# Fitting a helical minibinder to a response regulator receiver protein

The starting design was an 84-residue minibinder that laid two helices against a response regulator receiver protein from Aciduliprofundum.

Target sequence: MNKLLLADDSELFYKFLRDVLKKEGIEIIWAKNKKEAIEKFKEEKPDIVLVDIILSDSNGIDVIKEIKALDKDANIMVISGLDKQDVIKEALDAGARDYIVKNVSPKYFREEILKALKT

Starting binder sequence: SPRRLTARERRRIFRIRKRELDALFVRERDAIRAEFAERRRAIRASGDGSDEALAAVDAHEREMLSKLQSYYNIFLQELEDLAQ

Predicted complex (target, then binder):
Amino acid sequence: MNKLLLADDSELFYKFLRDVLKKEGIEIIWAKNKKEAIEKFKEEKPDIVLVDIILSDSNGIDVIKEIKALDKDANIMVISGLDKQDVIKEALDAGARDYIVKNVSPKYFREEILKALKT
Amino acid sequence: SPRRLTARERRRIFRIRKRELDALFVRERDAIRAEFAERRRAIRASGDGSDEALAAVDAHEREMLSKLQSYYNIFLQELEDLAQ
Repeated sequence: MNKLLLADDSELFYKFLRDVLKKEGIEIIWAKNKKEAIEKFKEEKPDIVLVDIILSDSNGIDVIKEIKALDKDANIMVISGLDKQDVIKEALDAGARDYIVKNVSPKYFREEILKALKT
Repeated sequence: SPRRLTARERRRIFRIRKRELDALFVRERDAIRAEFAERRRAIRASGDGSDEALAAVDAHEREMLSKLQSYYNIFLQELEDLAQ
């Protein structure tokens, strides 16, 4: 069973993601802040990490950097409501493999996550 | 075997799920507003009421609210698709 770590402080988005992936046999581990994300990454060894850049208490770039310091092969995708190219580039430079910009359909969202799990 | 839901059943499920989504959105929106109001109070209490510091807090609050709205819109679309 694949494990997905979500680093996002929105319960609303957590519930959305759970609904979108409910038939895919993916366990979703929810981290509401940077500290939880790092702790749960170490504890759960997830197959993919999904990070929102905008967090209330931290910068999602810092989450990416710290996870990559723990595991250089960590599979990290960014989910962003931002369309600022410099922030997206910074996330990729920090080690994210890819990003999903807002406005994607739930089906596209699901397929991008499943594609990322295949590598 | 799972039977197909009727249109009436799908509309009922949609109304229930939308009510829950709307309640969660309001709760999270209000929590964001309260947190950032507290940050503004802390800046003013420190004696550093610089326009730049307060503008940065306002911009961050706008980003958080925009993020929440984006997630709400995505989830609402999923609920609407399921009701069709």

The binder's first helix ran past the target's Ser10, Glu11 and Leu12. Its second helix stretched from the target loop holding Ile54, Leu55 and Ser56, across an acidic cluster of Asp8, Asp9 and Asp52, to Phe16 and Pro106. All structures and outcomes here came from computer prediction, and none was measured.

## Step 1: R27Y

R27Y ranked far worse than the starting design. Arg27, on the binder's first helix, had formed a salt bridge with the target's Glu11. Tyrosine lacks the charge for that pairing, a possible cause, though the variant gave no reliable pose to inspect.

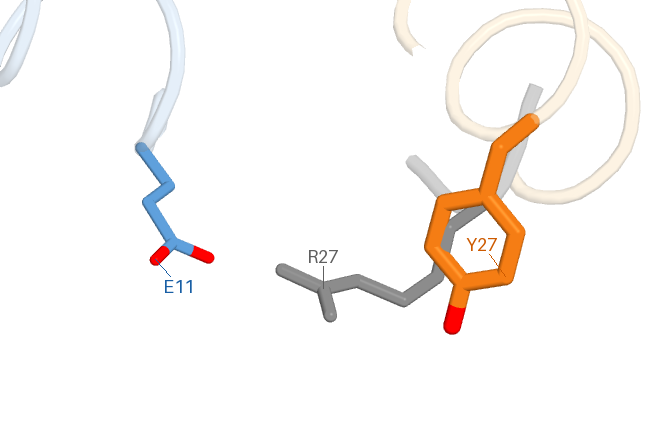
R27Y beside the target's Glu11, with the old side chain gray, the new one orange and target residues blue. Only one of the repeated predictions is pictured each time, with dashes for its possible hydrogen bonds; some don't hold up in repeat predictions, and the text doesn't count them.

## Step 2: E28A + I74T + F75M

This combination was predicted to impair binding severely. The binder's Glu28 had hydrogen-bonded to the target's Ser10 and the backbone of Glu11 and Leu12, which alanine's side chain cannot do. On the second helix, Ile74 and Phe75 had both rested on the target's Phe16. The variant could not be placed with confidence, and no single replacement could be blamed.

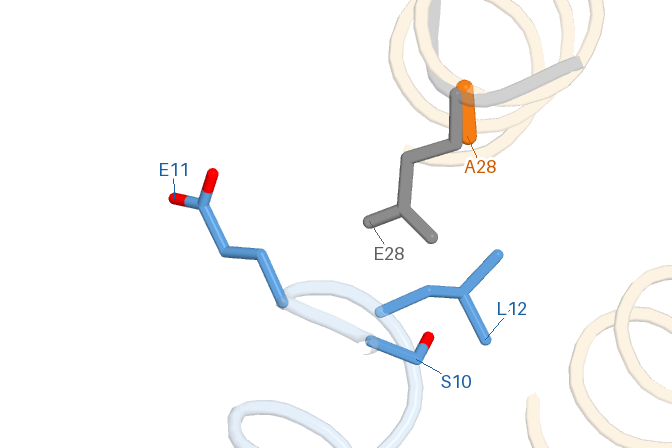
E28A, laid onto the earlier pose, with the target's Ser10, Glu11 and Leu12.

## Step 3: E28M

Alone, E28M ranked far worse and left the pose uncertain. Methionine has glutamate's reach but no carboxylate, suggesting that the hydrogen bonds near the target's Ser10 mattered more than filling the space.

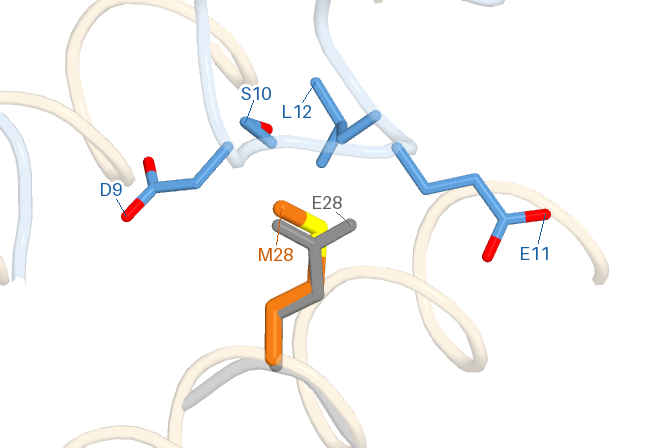
E28M, laid onto the earlier pose, with target residues Asp9 to Leu12.

## Step 4: F25Y + K67L + F75Y

Together these replacements ranked far worse, with no dependable pose. The binder's Phe25 and Phe75, both against the target's Leu12, each acquired a hydroxyl. Lys67, on the second helix, had made salt bridges to the target's Asp8, Asp9 and Asp52. Leucine would leave that cluster uncompensated, a plausible cause that this step did not isolate.

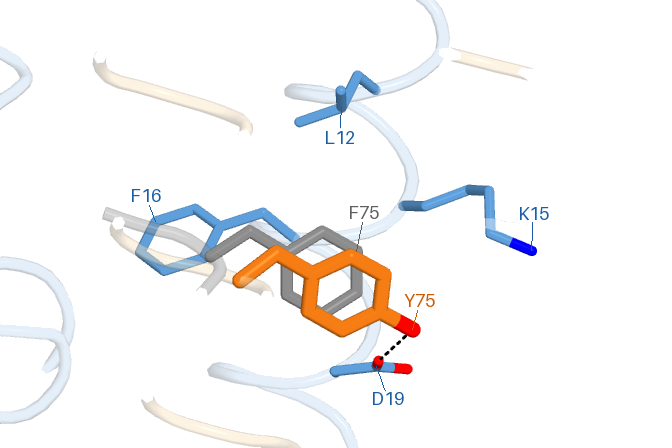
F75Y with the target's Leu12, Lys15, Phe16 and Asp19.

## Step 5: K67E + Y71W

The pair was predicted to impair binding greatly, and no trustworthy pose emerged. Glutamate at binder position 67 would face the acidic cluster with a like charge. Tryptophan at 71 added bulk and removed the hydroxyl that had bonded to the target's Asp8 and Asp52. Either could have been responsible.

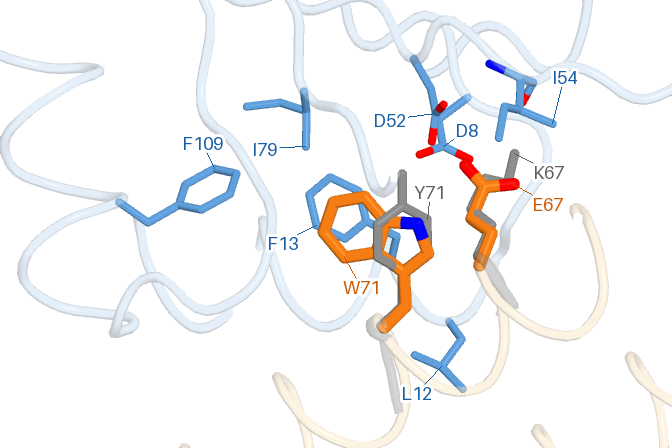
K67E + Y71W, laid onto the earlier pose, near target residues including Asp8, Phe13, Asp52 and Ile54.

## Step 6: E28T

E28T ranked far worse, without a convincing pose. Threonine can form hydrogen bonds, but it is short and neutral, and probably could not reproduce glutamate's hold on the target's Ser10 and the adjoining backbone.

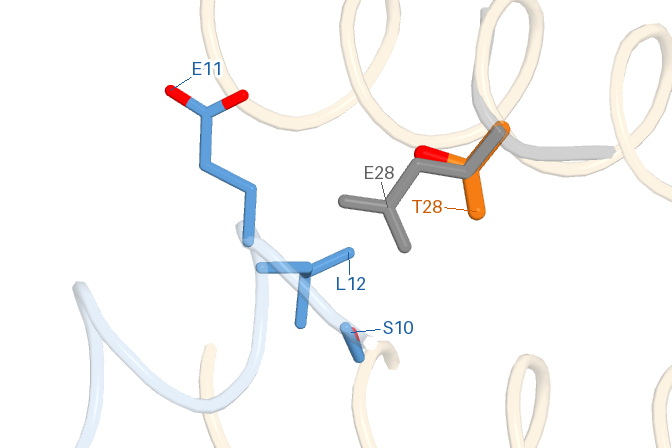
E28T, laid onto the earlier pose, with the target's Ser10, Glu11 and Leu12.

## Step 7: L24V + F75L

These replacements ranked worse. The binder's Leu24 had leaned on the target's Glu11 and Leu12, while Phe75 had covered Leu12, Lys15, Phe16 and Asp19. Both new side chains were smaller and may have covered that helix less well, although the pose was too uncertain to tell.

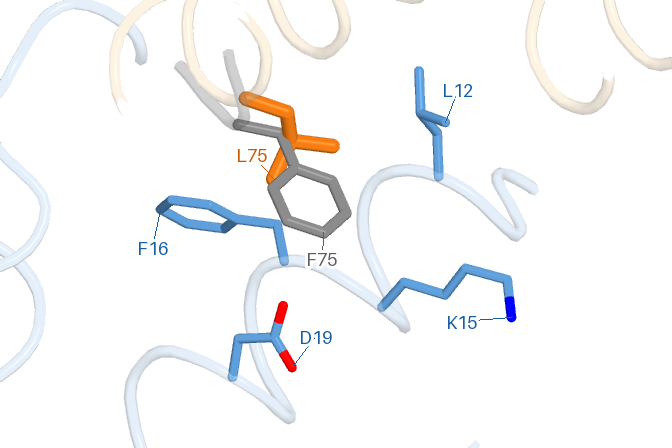
F75L with the target's Leu12, Lys15, Phe16 and Asp19.

## Step 8: E28R

E28R was predicted to impair binding. Glu28 had sat close to the like-charged Glu11 of the target, so a positive residue might have seemed suitable. Arginine, however, cannot accept hydrogen bonds from backbone NH groups as glutamate can, which may explain why no firm pose was found.

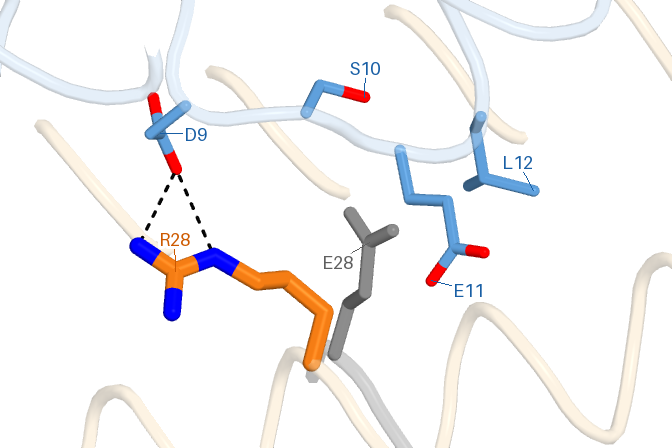
E28R with target residues Asp9 to Leu12.

## Step 9: E28I

Isoleucine at binder position 28 ranked far worse, again with an unresolved pose. Despite the neighboring Leu12 of the target, hydrophobic bulk apparently could not substitute for the carboxylate.

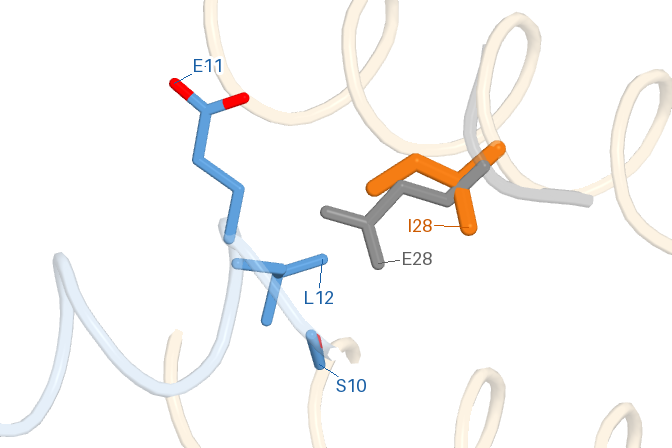
E28I, laid onto the earlier pose, with the target's Ser10, Glu11 and Leu12.

## Step 10: L24R

L24R was predicted to impair binding sharply and could not be positioned reliably. Arginine might have paired with the target's Glu11, but it put a charge where leucine had covered Leu12, near the positive Lys15. Leucine's size and nonpolar surface seemed the better match. The starting design remained the best so far.

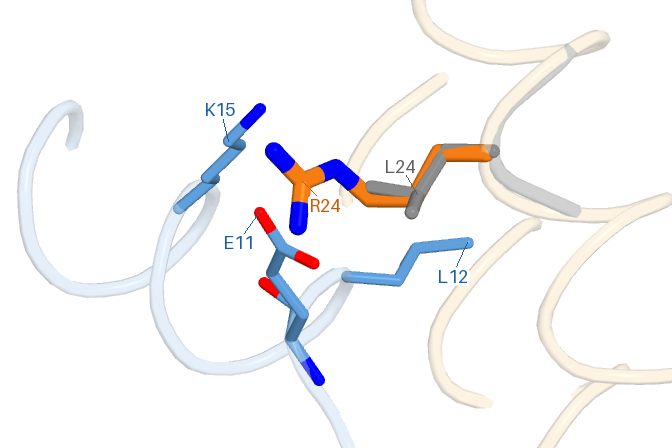
L24R, laid onto the earlier pose, with the target's Glu11, Leu12 and Lys15.

## Step 11: M64I + F75Y

This pair ranked far better and became the best design so far. The binder's Ile64 touched the target's Ile54, Leu55 and Ser56, as methionine had. Tyr75 kept phenylalanine's packing and added a hydrogen bond to the target's Asp19, while the binder's Glu78 gained contact with Phe16. A ring with a polar tip seemed well suited to a hydrophobic patch edged by an acid.

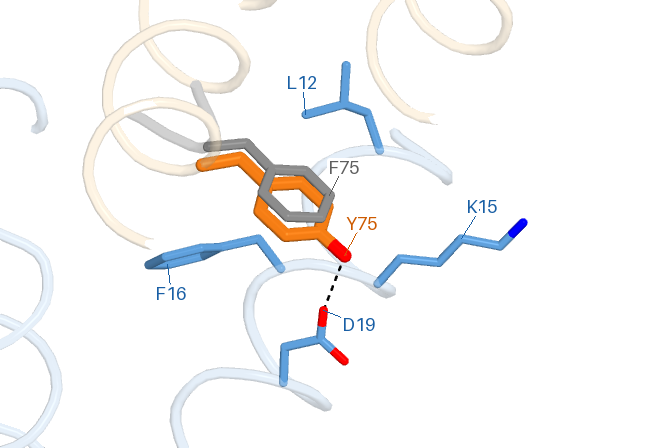
F75Y against the target's Leu12, Lys15, Phe16 and Asp19.

## Step 12: I64M

Restoring methionine was predicted to improve binding further, and it was carried forward. Position 64 touched the same target loop, and the binder's Arg39 gained a hydrogen bond to Ser56 there. Flexible methionine may have fitted the loop more easily than branched isoleucine. The design now differed from the start only by F75Y, so tyrosine accounted for the gain over the start and was unlikely to have caused the drop in step 4.

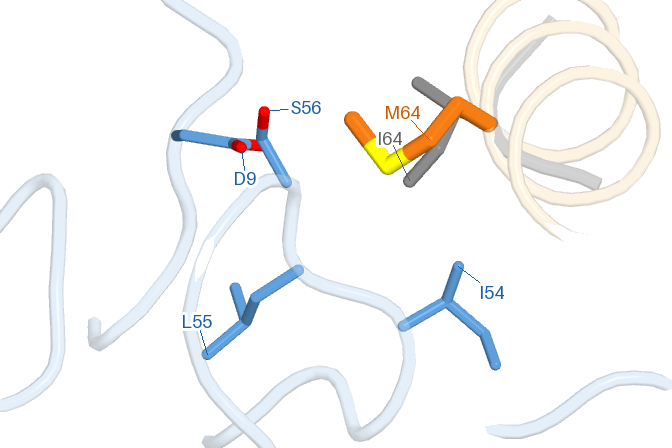
I64M with the target's Asp9, Ile54, Leu55 and Ser56.

## Step 13: E63Q + I74L + E78F

These second-helix replacements ranked better, and all were kept in the best design so far. Gln63 stayed against the target's Ile54 but gave up glutamate's salt bridge to Lys84. Leu74 retained the target's Phe16, Pro106 and Phe109 while losing Val104 and Ser105. Phe78 set a ring where glutamate had met the nonpolar Phe16, Val20 and Pro106, and also reached Asp19. The binder's Lys67 regained its salt bridge to Asp52. Better hydrophobic matching at 78 was a plausible contributor, but it was not tested alone.

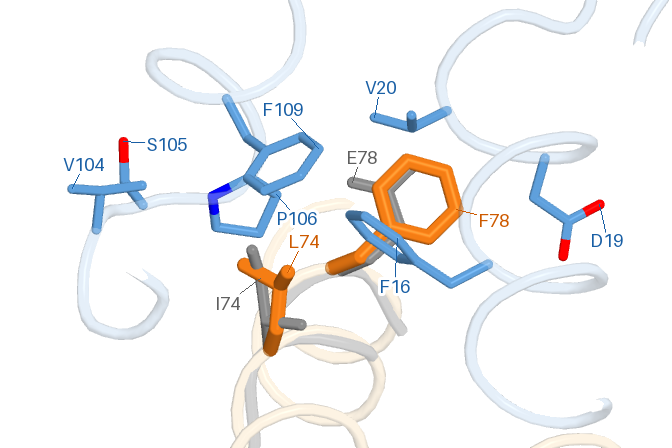
I74L + E78F with target residues including Phe16, Val20, Pro106 and Phe109.

## Step 14: L21R + E35H + K67W

The combination ranked worse than the best design so far, and the pose shifted. The binder's Arg21 left the target's Leu12 and paired with Asp19, close to the like-charged Lys15. His35 touched the target's Leu55 and removed a like-charge approach to Asp57. Trp67 lay against the target's Ile54, Leu82, Lys102 and Asn103, without lysine's salt bridges.

Elsewhere, the binder's Glu20 gained a salt bridge to Lys15, but Arg17 lost its own to Asp19 and Phe25 came off Leu12. The new contacts apparently did not make up for the old.

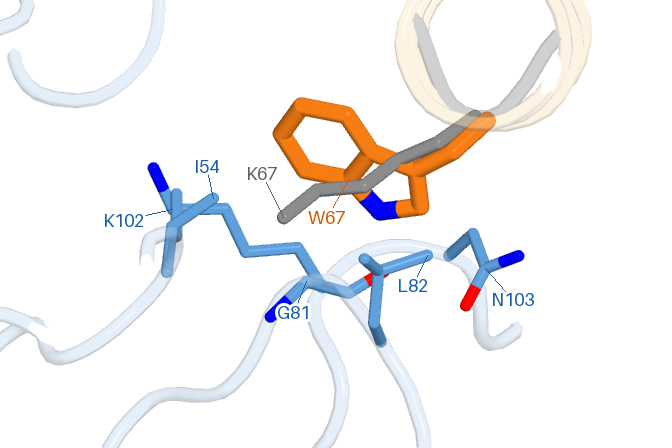
K67W, with the old binder laid onto the new pose, near the target's Ile54, Gly81, Leu82, Lys102 and Asn103.

## Step 15: E28P + Y75R + F78W

This set was predicted to impair binding heavily and yielded no credible pose. Proline removed the carboxylate at binder position 28 and could distort the first helix. Arginine took away the ring covering the target's Leu12 and Phe16, and tryptophan enlarged the one beside Val20 and Pro106. Their effects could not be separated.

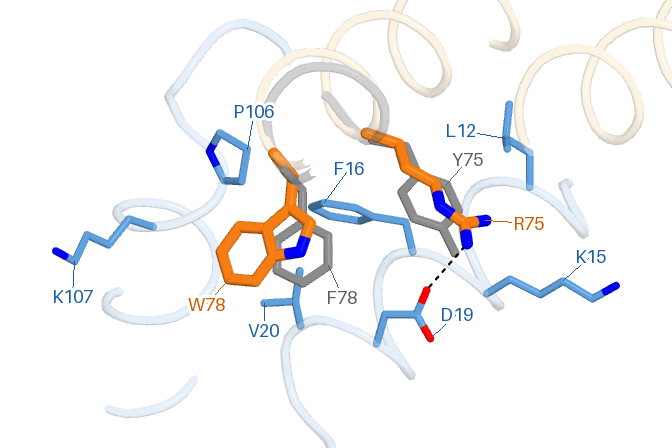
Y75R + F78W with target residues including Leu12, Phe16, Asp19, Val20 and Pro106.

## Step 16: L74I

L74I ranked about the same and was not kept. Isoleucine preserved the contacts with the target's Phe16, Pro106 and Phe109 and added Ser105. Either isomer seemed to suit this nonpolar patch, suggesting that I74L had contributed little in step 13.

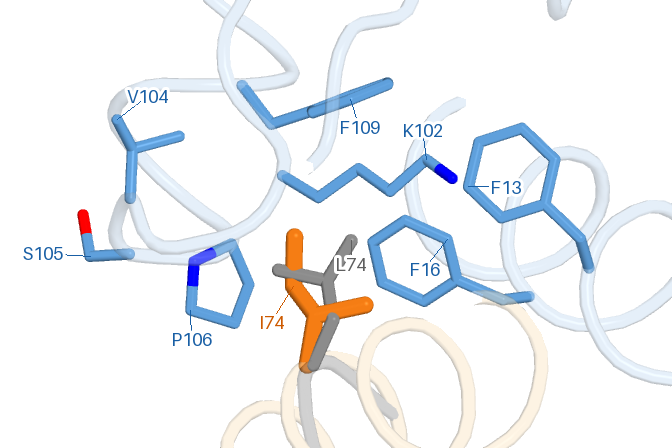
L74I with target residues including Phe16, Ser105, Pro106 and Phe109.

## Step 17: L21Y

L21Y ranked worse. The binder's Leu21 had rested on the target's Leu12, whereas tyrosine lay against Lys15 and hydrogen-bonded to Asp19. Like arginine in step 14, it traded hydrophobic cover for a polar contact, apparently an unfavorable exchange here.

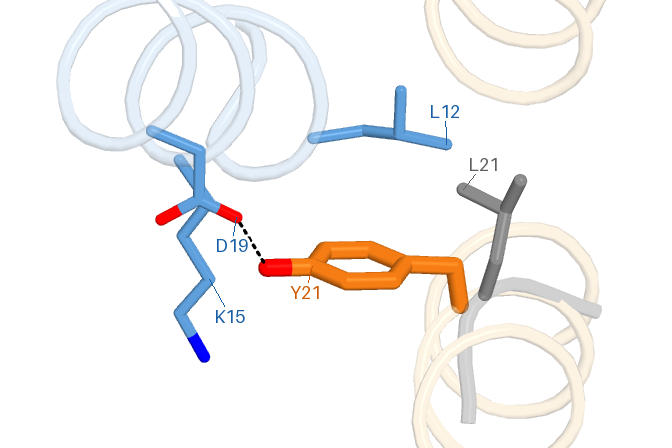
L21Y with the target's Leu12, Lys15 and Asp19.

## The resulting design

The best design overall came from step 13 and carried E63Q + I74L + F75Y + E78F. It ranked far better than the start, and its interface was predicted with confidence.

Final binder sequence: SPRRLTARERRRIFRIRKRELDALFVRERDAIRAEFAERRRAIRASGDGSDEALAAVDAHERQMLSKLQSYYNLYLQFLEDLAQ

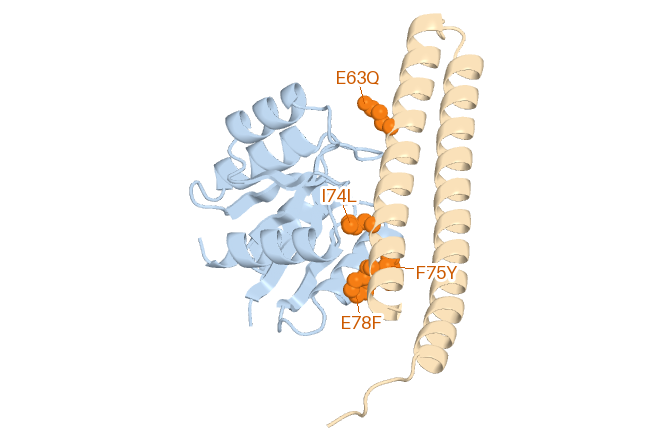
The final complex, with the target pale blue, the binder pale orange and side chains that differ from the start as orange spheres.

## What this target wants from a binder

The predictions favored glutamate at binder position 28, bonded to the target's Ser10 and the adjoining backbone; every alternative tried ranked lower. They also favored keeping Lys67 and Tyr71 at the target's acidic cluster, though these were only changed in combinations. Around the target's Leu12, leucines at binder positions 21 and 24 were preferred, and methionine at 64 suited the Ile54 loop.

The clearest predicted gain came from tyrosine at binder position 75, covering the target's Leu12 and Phe16 while bonding to Asp19. Next to it, the hydrophobic surface around Phe16 and Pro106 accepted leucine or isoleucine at 74 and phenylalanine at 78. The predictions argued against replacing Arg27 with tyrosine, removing the positive charge from the acidic cluster, or uncovering Leu12 in exchange for a new polar contact.